Mutating a minibinder against a Geomicrobium DUF2642 protein

The target is a DUF2642 domain-containing protein from an unclassified Geomicrobium, or possibly one domain of it: MIRWLLKCFCFRPQTLKGLLYKKVGKQVQVFTPFGVVSGTVVAVRGDYVVQIDADDREVLTNLWKIEMINEI

The starting binder is an 84-residue miniprotein: DKDAEVLKLLRQLVEAILNGEAIGEILDKIEELLKDIDEEKVYEFELEDKSVPPRNIKLANSGDLIIYIYIYKGRVRVIIRKAQ

The two are predicted to dock like this:
Amino acid sequence: MIRWLLKCFCFRPQTLKGLLYKKVGKQVQVFTPFGVVSGTVVAVRGDYVVQIDADDREVLTNLWKIEMINEI
Amino acid sequence: DKDAEVLKLLRQLVEAILNGEAIGEILDKIEELLKDIDEEKVYEFELEDKSVPPRNIKLANSGDLIIYIYIYKGRVRVIIRKAQ
Repeated sequence: MIRWLLKCFCFRPQTLKGLLYKKVGKQVQVFTPFGVVSGTVVAVRGDYVVQIDADDREVLTNLWKIEMINEI
Repeated sequence: DKDAEVLKLLRQLVEAILNGEAIGEILDKIEELLKDIDEEKVYEFELEDKSVPPRNIKLANSGDLIIYIYIYKGRVRVIIRKAQ
């Protein structure tokens, strides 16, 4: 758990965008100052990532707000 | 008043989402206009394209707002409230 978080730590949106593209189809925790979004990554768009959460809802998270990510 | 300007921005937001375009600047403007709300706000409008598939969207905003967007048969309902 902690080991994985250290490997996925990223500050830059372009690097983060590339990392998230590789996670399409995977269950990911996205950490923001306002909470954690857990779900399957389904798309990466202009300045946000799209996840499907446990309630089958699309959750859009602005890349500038992401502090780190963790593949589950 | 503020509701008319918010509605204009919400139309732009939904169009940006449908086109996969950037949303951050639009969200910043909405958050500034609604920073002092004390109750839930509901906005509704219609899309020109009635063939847009159903969508159930939650925006993970950086501020104190939570924004939900429901699209069904070209009708959009947006619910905005303070995070608690």

The site centres on the target strand from R57 to N62, with D47 and Y48 alongside. The binder's second strand pairs with it through backbone hydrogen bonds from N56, K58 and the following loop residue, A60. Binder R55 forms a salt bridge with target E58, while binder I17 and I57 rest against target L60. Nearby, the backbone of binder I23 and G24 hydrogen-bonds to target D47.

All structures and binding outcomes here come from computer prediction, not from experiment. Each design is made from and compared with the best so far, called the template. Mutations always refer to the binder.

The first design combines R55->K and I57->D in the pairing strand, and predicted binding is greatly reduced. The binder has no reliable modelled position, so its new contacts cannot be read. Lysine keeps the positive charge, but aspartate puts a negative one where isoleucine lay against target E58 and L60. That looks unfavorable, although the two effects cannot be separated.

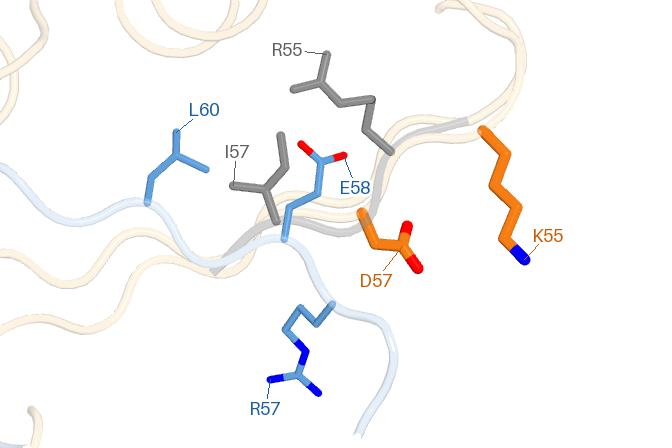
R55->K and I57->D laid onto the template's pose near target R57, E58 and L60, with old side chains gray, new ones orange and target residues blue. Each close-up shows one of several predicted models, with close polar atoms joined by dashes; a bond that most other predictions lack is treated as absent in the text.

With the loop mutation E21->R, predicted binding is essentially unchanged. Glutamate only grazes target D47 and Y48, and arginine does likewise, also brushing G46. The position is probably too peripheral for a charge reversal to matter.

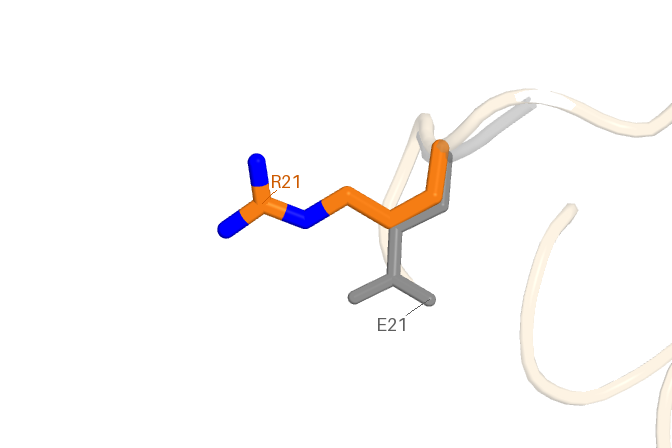
E21->R, with no target residue near enough to draw.

R55->L is expected to make a much weaker binder. Leucine cannot form the salt bridge and hardly reaches target E58, and binder I57 loses its contact with that residue too. This suggests that arginine's charge and reach help secure this end of the strand.

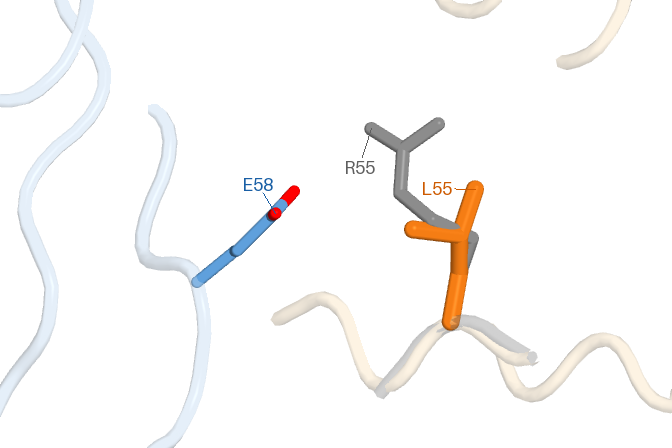
R55->L beside target E58.

Pairing E21->K with R55->E sharply reduces predicted binding. K21 stays at the fringe, but E55 places a negative charge near target E58, which again loses contact with binder I57. Since E21->R made little difference, replacing attraction with repulsion at 55 is the likelier cause.

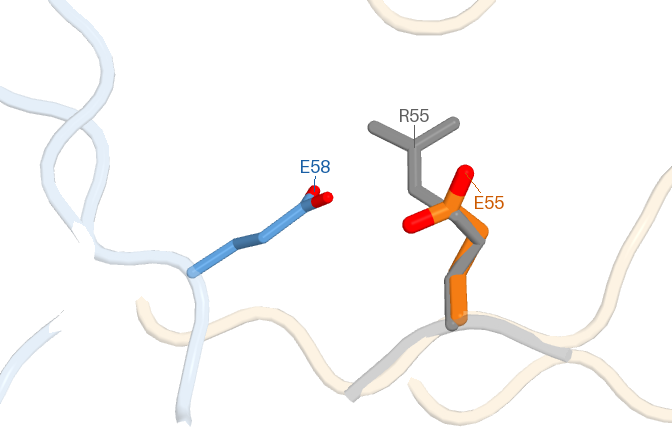
R55->E beside target E58.

Next come A22->P and G24->F, and predicted binding is improved. At the start of the binder's second helix, F24 keeps the backbone hydrogen bond to target D47 and adds a ring that lies against D47 and N62. Proline touches D47 less than alanine did, and binder G20 loses its backbone bond to target G46. The ring plausibly fills space that glycine left empty, though proline may help by stiffening the loop. This design becomes the template.

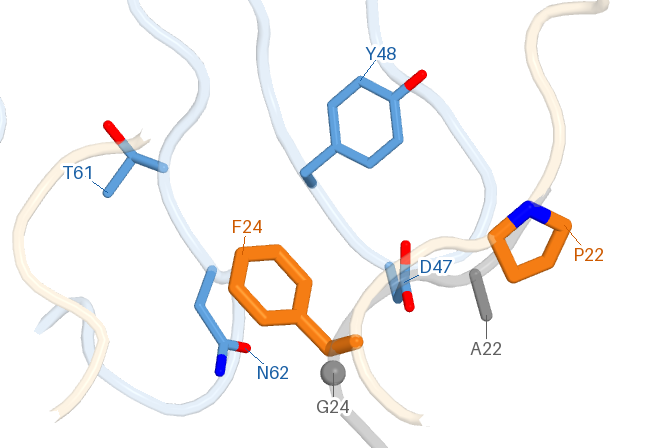
G24->F and A22->P with target D47, Y48, T61 and N62.

The design with E21->Q and N56->F is expected to be a weaker binder. Q21 remains marginal. In the strand, F56 keeps the backbone bond to target E58 and gains contact with target R57, but binder R55 no longer packs against E58. The bulky ring may disturb its neighbor, although neither mutation is tested alone.

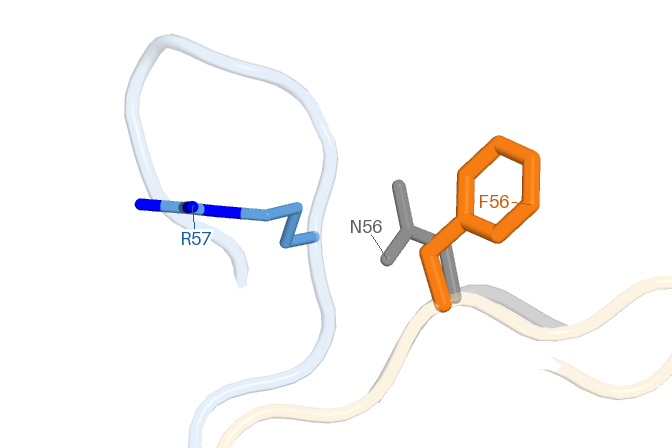
N56->F beside target R57.

L27->E, in the second helix, improves predicted binding. Neither side chain makes a lasting contact with the target. Elsewhere, binder S62 comes to rest on target K65, while binder L59 eases away from target L60. The effect may be indirect, as the contacts offer no clear explanation. E27 joins the template.

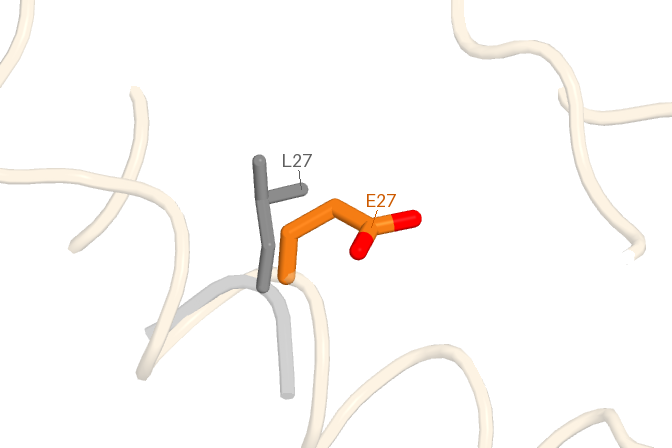
L27->E, with no target residue in drawing range.

F24->M gives what is expected to be a weaker binder. In the current template, the ring touches target D47, Y48, T61 and N62. Methionine keeps the backbone bond and the N62 contact and reaches target W64, but gives up packing on the other three. New contacts from binder G20 and P22 to target G46 apparently do not compensate. A broad, rigid ring seems to suit this surface better than a flexible chain.

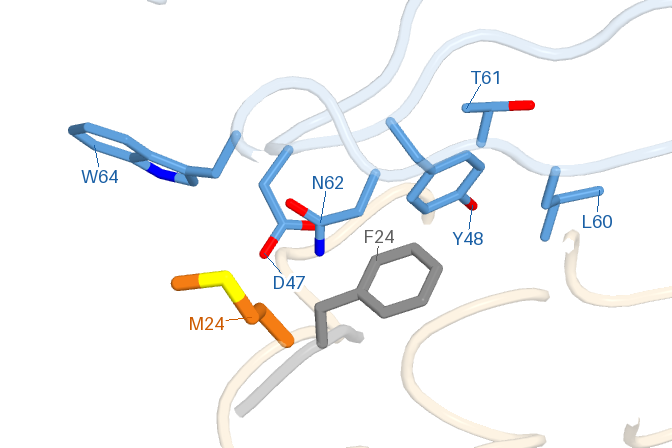
F24->M among target D47, Y48, L60, T61, N62 and W64.

Combining L59->I at the end of the strand with D64->P in the next loop leaves predicted binding about the same. Isoleucine sits more firmly on target L60, and proline, unlike aspartate, brushes target F34. Binder N61 gains contacts with target T32 and G35, and binder K58 shifts its packing from target R57 to V59. However, binder A60 loses its backbone bond to target L60 and its contact with T61. Gains and losses may cancel, and neither mutation is kept.

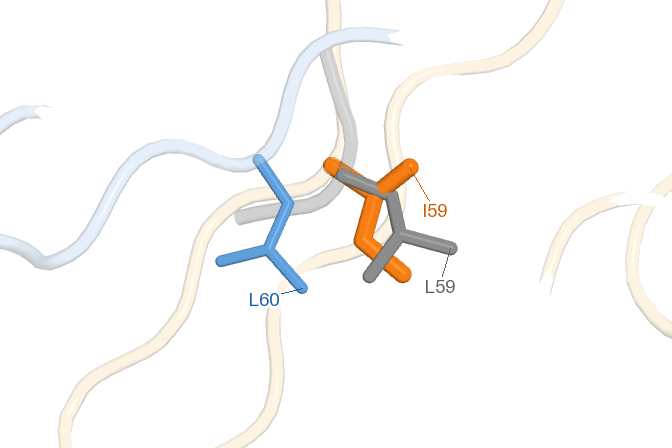
L59->I beside target L60.

When L59->I is paired with D1->S, the design is expected to be a stronger binder. Position 1 has no lasting target contact before or after, and isoleucine here only skims target L60, as leucine did. Branching close to the backbone generally suits strands, but the contacts neither explain the gain nor show which mutation supplies it. Both enter the template.

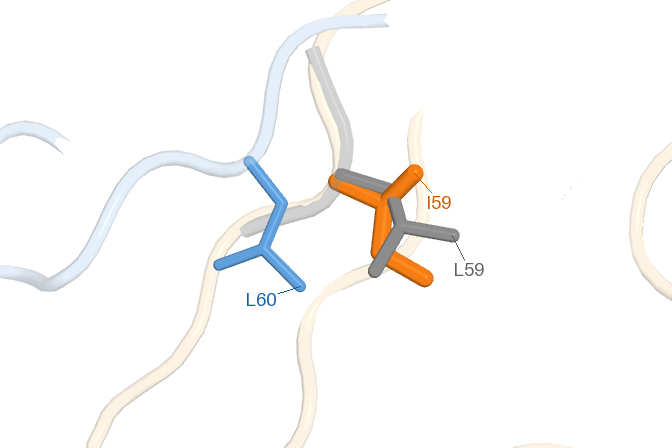
L59->I, from the design with D1->S, beside target L60.

Predicted binding holds steady with the loop mutations G20->K and P22->V. Valine keeps proline's contact with target D47 and adds G46. Lysine packs against target R45, which glycine scarcely reached, but brings two positive charges together, perhaps offsetting the added contact. The template stays as it is.

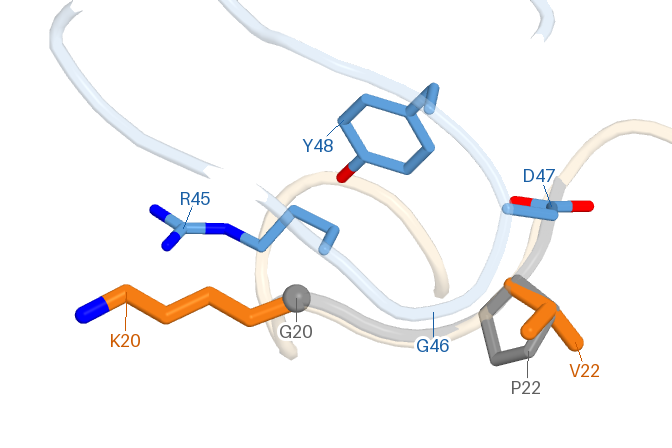
G20->K and P22->V with target R45, G46, D47 and Y48.

E25->V, in the second helix, also leaves predicted binding about level. Both side chains make only glancing contact with target D47, so removing the negative charge probably relieves little repulsion.

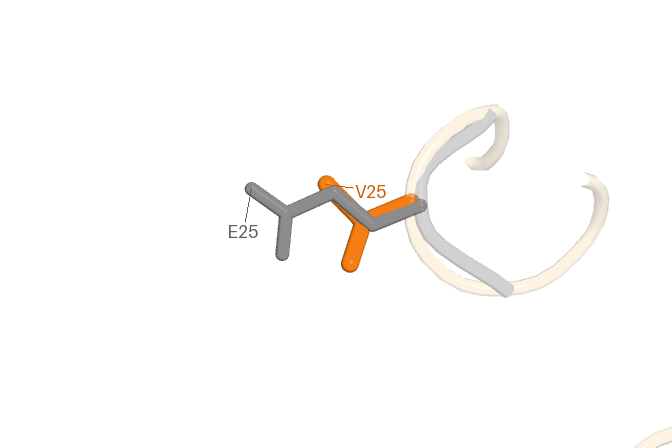
E25->V, with no target residue close enough to show.

F24->W together with N61->Q is expected to bind about as well as the template. Tryptophan keeps the backbone bond and the packing on target D47, Y48 and N62, loses T61, and adds a hydrogen bond to the backbone of D47. In its loop, Q61 rests on target F34 just as asparagine did. A larger aromatic ring seems to be tolerated at 24, but the pair is not carried forward.

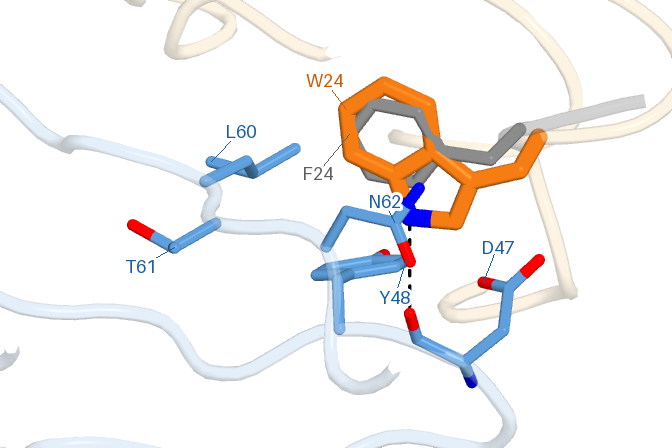
F24->W among target D47, Y48, L60, T61 and N62.

With F24->G and I57->V, predicted binding is strongly reduced. Glycine retains the backbone bond to target D47 but none of the ring's packing, while valine still touches target E58 and L60. Binder I23, R55 and A60 each lose a contact, although binder E27 gains a hydrogen bond to target N62 and binder E31 a salt bridge with target K65. Losing the ring is a likely cause, in line with the methionine result, but the shorter side chain at 57 may contribute.

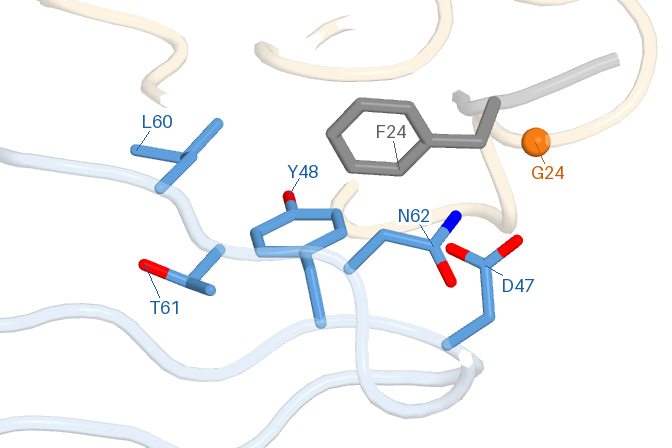
F24->G among target D47, Y48, L60, T61 and N62.

I57->N and K58->D, both in the pairing strand, yield what is expected to be a far weaker binder. The prediction cannot place it on the target with confidence. Asparagine puts a polar group where isoleucine met target L60, and aspartate replaces the long lysine that lay along target R57. Aspartate might attract that arginine, but both new residues are generally poor strand formers and may undermine the pairing.

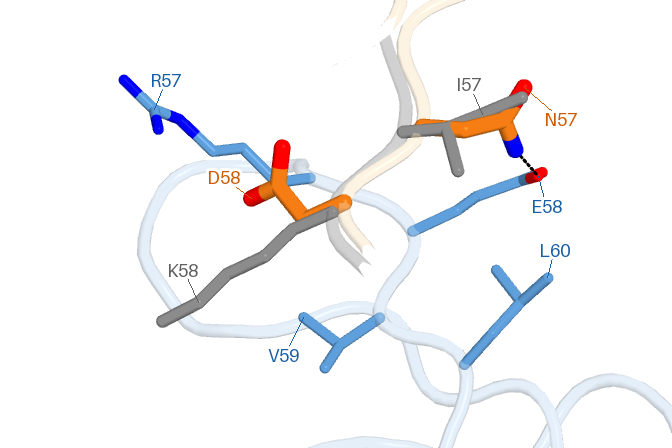
I57->N and K58->D with target R57, E58, V59 and L60.

The loop mutation S62->A reduces predicted binding. Serine rests on target K65, whereas alanine makes no lasting contact. Binder I23 and A60 also lose packing on target L60 and T61 respectively, while binder I59 and N61 gain contacts with target L60 and T32. The hydroxyl may help seat this loop beside the lysine.

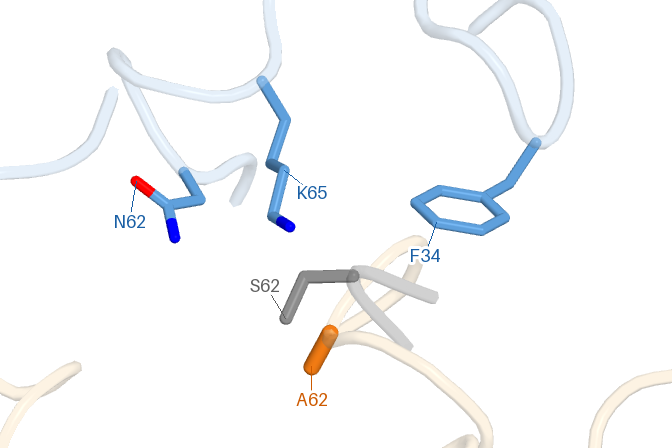
S62->A near target F34, N62 and K65.

Putting I23->V with R55->Y lowers predicted binding greatly. In the loop, valine keeps the backbone bond to target D47 and the contact with Y48, but no longer reaches target L60. Tyrosine packs on target E58 without a salt bridge, and binder A60 loses its backbone bond to target L60. The missing charge fits the result for R55->L, though the shorter residue at 23 may add to the loss.

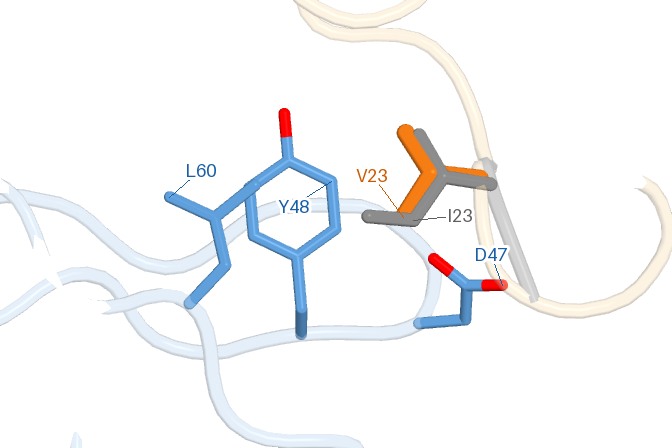
I23->V with target D47, Y48 and L60.

The best design overall carries D1->S, A22->P, G24->F, L27->E and L59->I. It is expected to be a much stronger binder than the starting design, and its interface is predicted with confidence.

Its sequence is: SKDAEVLKLLRQLVEAILNGEPIFEIEDKIEELLKDIDEEKVYEFELEDKSVPPRNIKIANSGDLIIYIYIYKGRVRVIIRKAQ

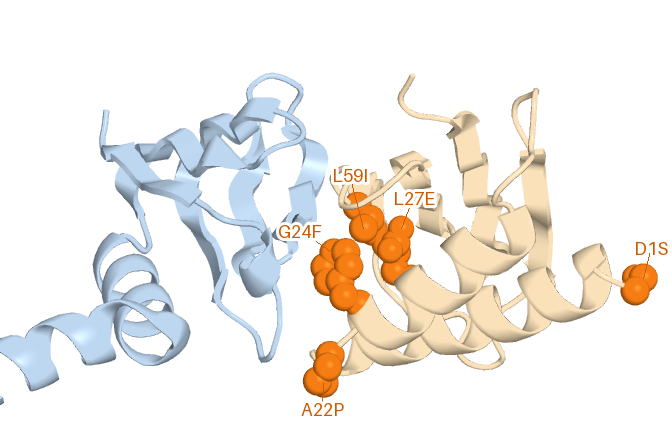
The final complex, with the target pale blue, the binder pale orange and side chains that differ from the start as orange spheres.

For this target, the predictions favor a binder that pairs with the backbone of target E58 and L60 through positions 56, 58 and 60, and hydrogen-bonds to target D47 through the backbone of 23 and 24. Among side chains, they favor arginine at 55 for target E58, an aromatic ring at 24 over target D47, Y48 and N62, and serine at 62 beside target K65. Binder I17, I23 and I57 provide hydrophobic cover for target L60, though none was changed alone. Glutamate is preferred to leucine at 27 for unclear reasons, while 21 and 25 appear permissive.

The predictions argue against a neutral or negative residue at 55 and against giving up the ring at 24. On the less direct evidence of paired mutations, they also disfavor short polar residues at 57 and 58 and a bulky ring at 56.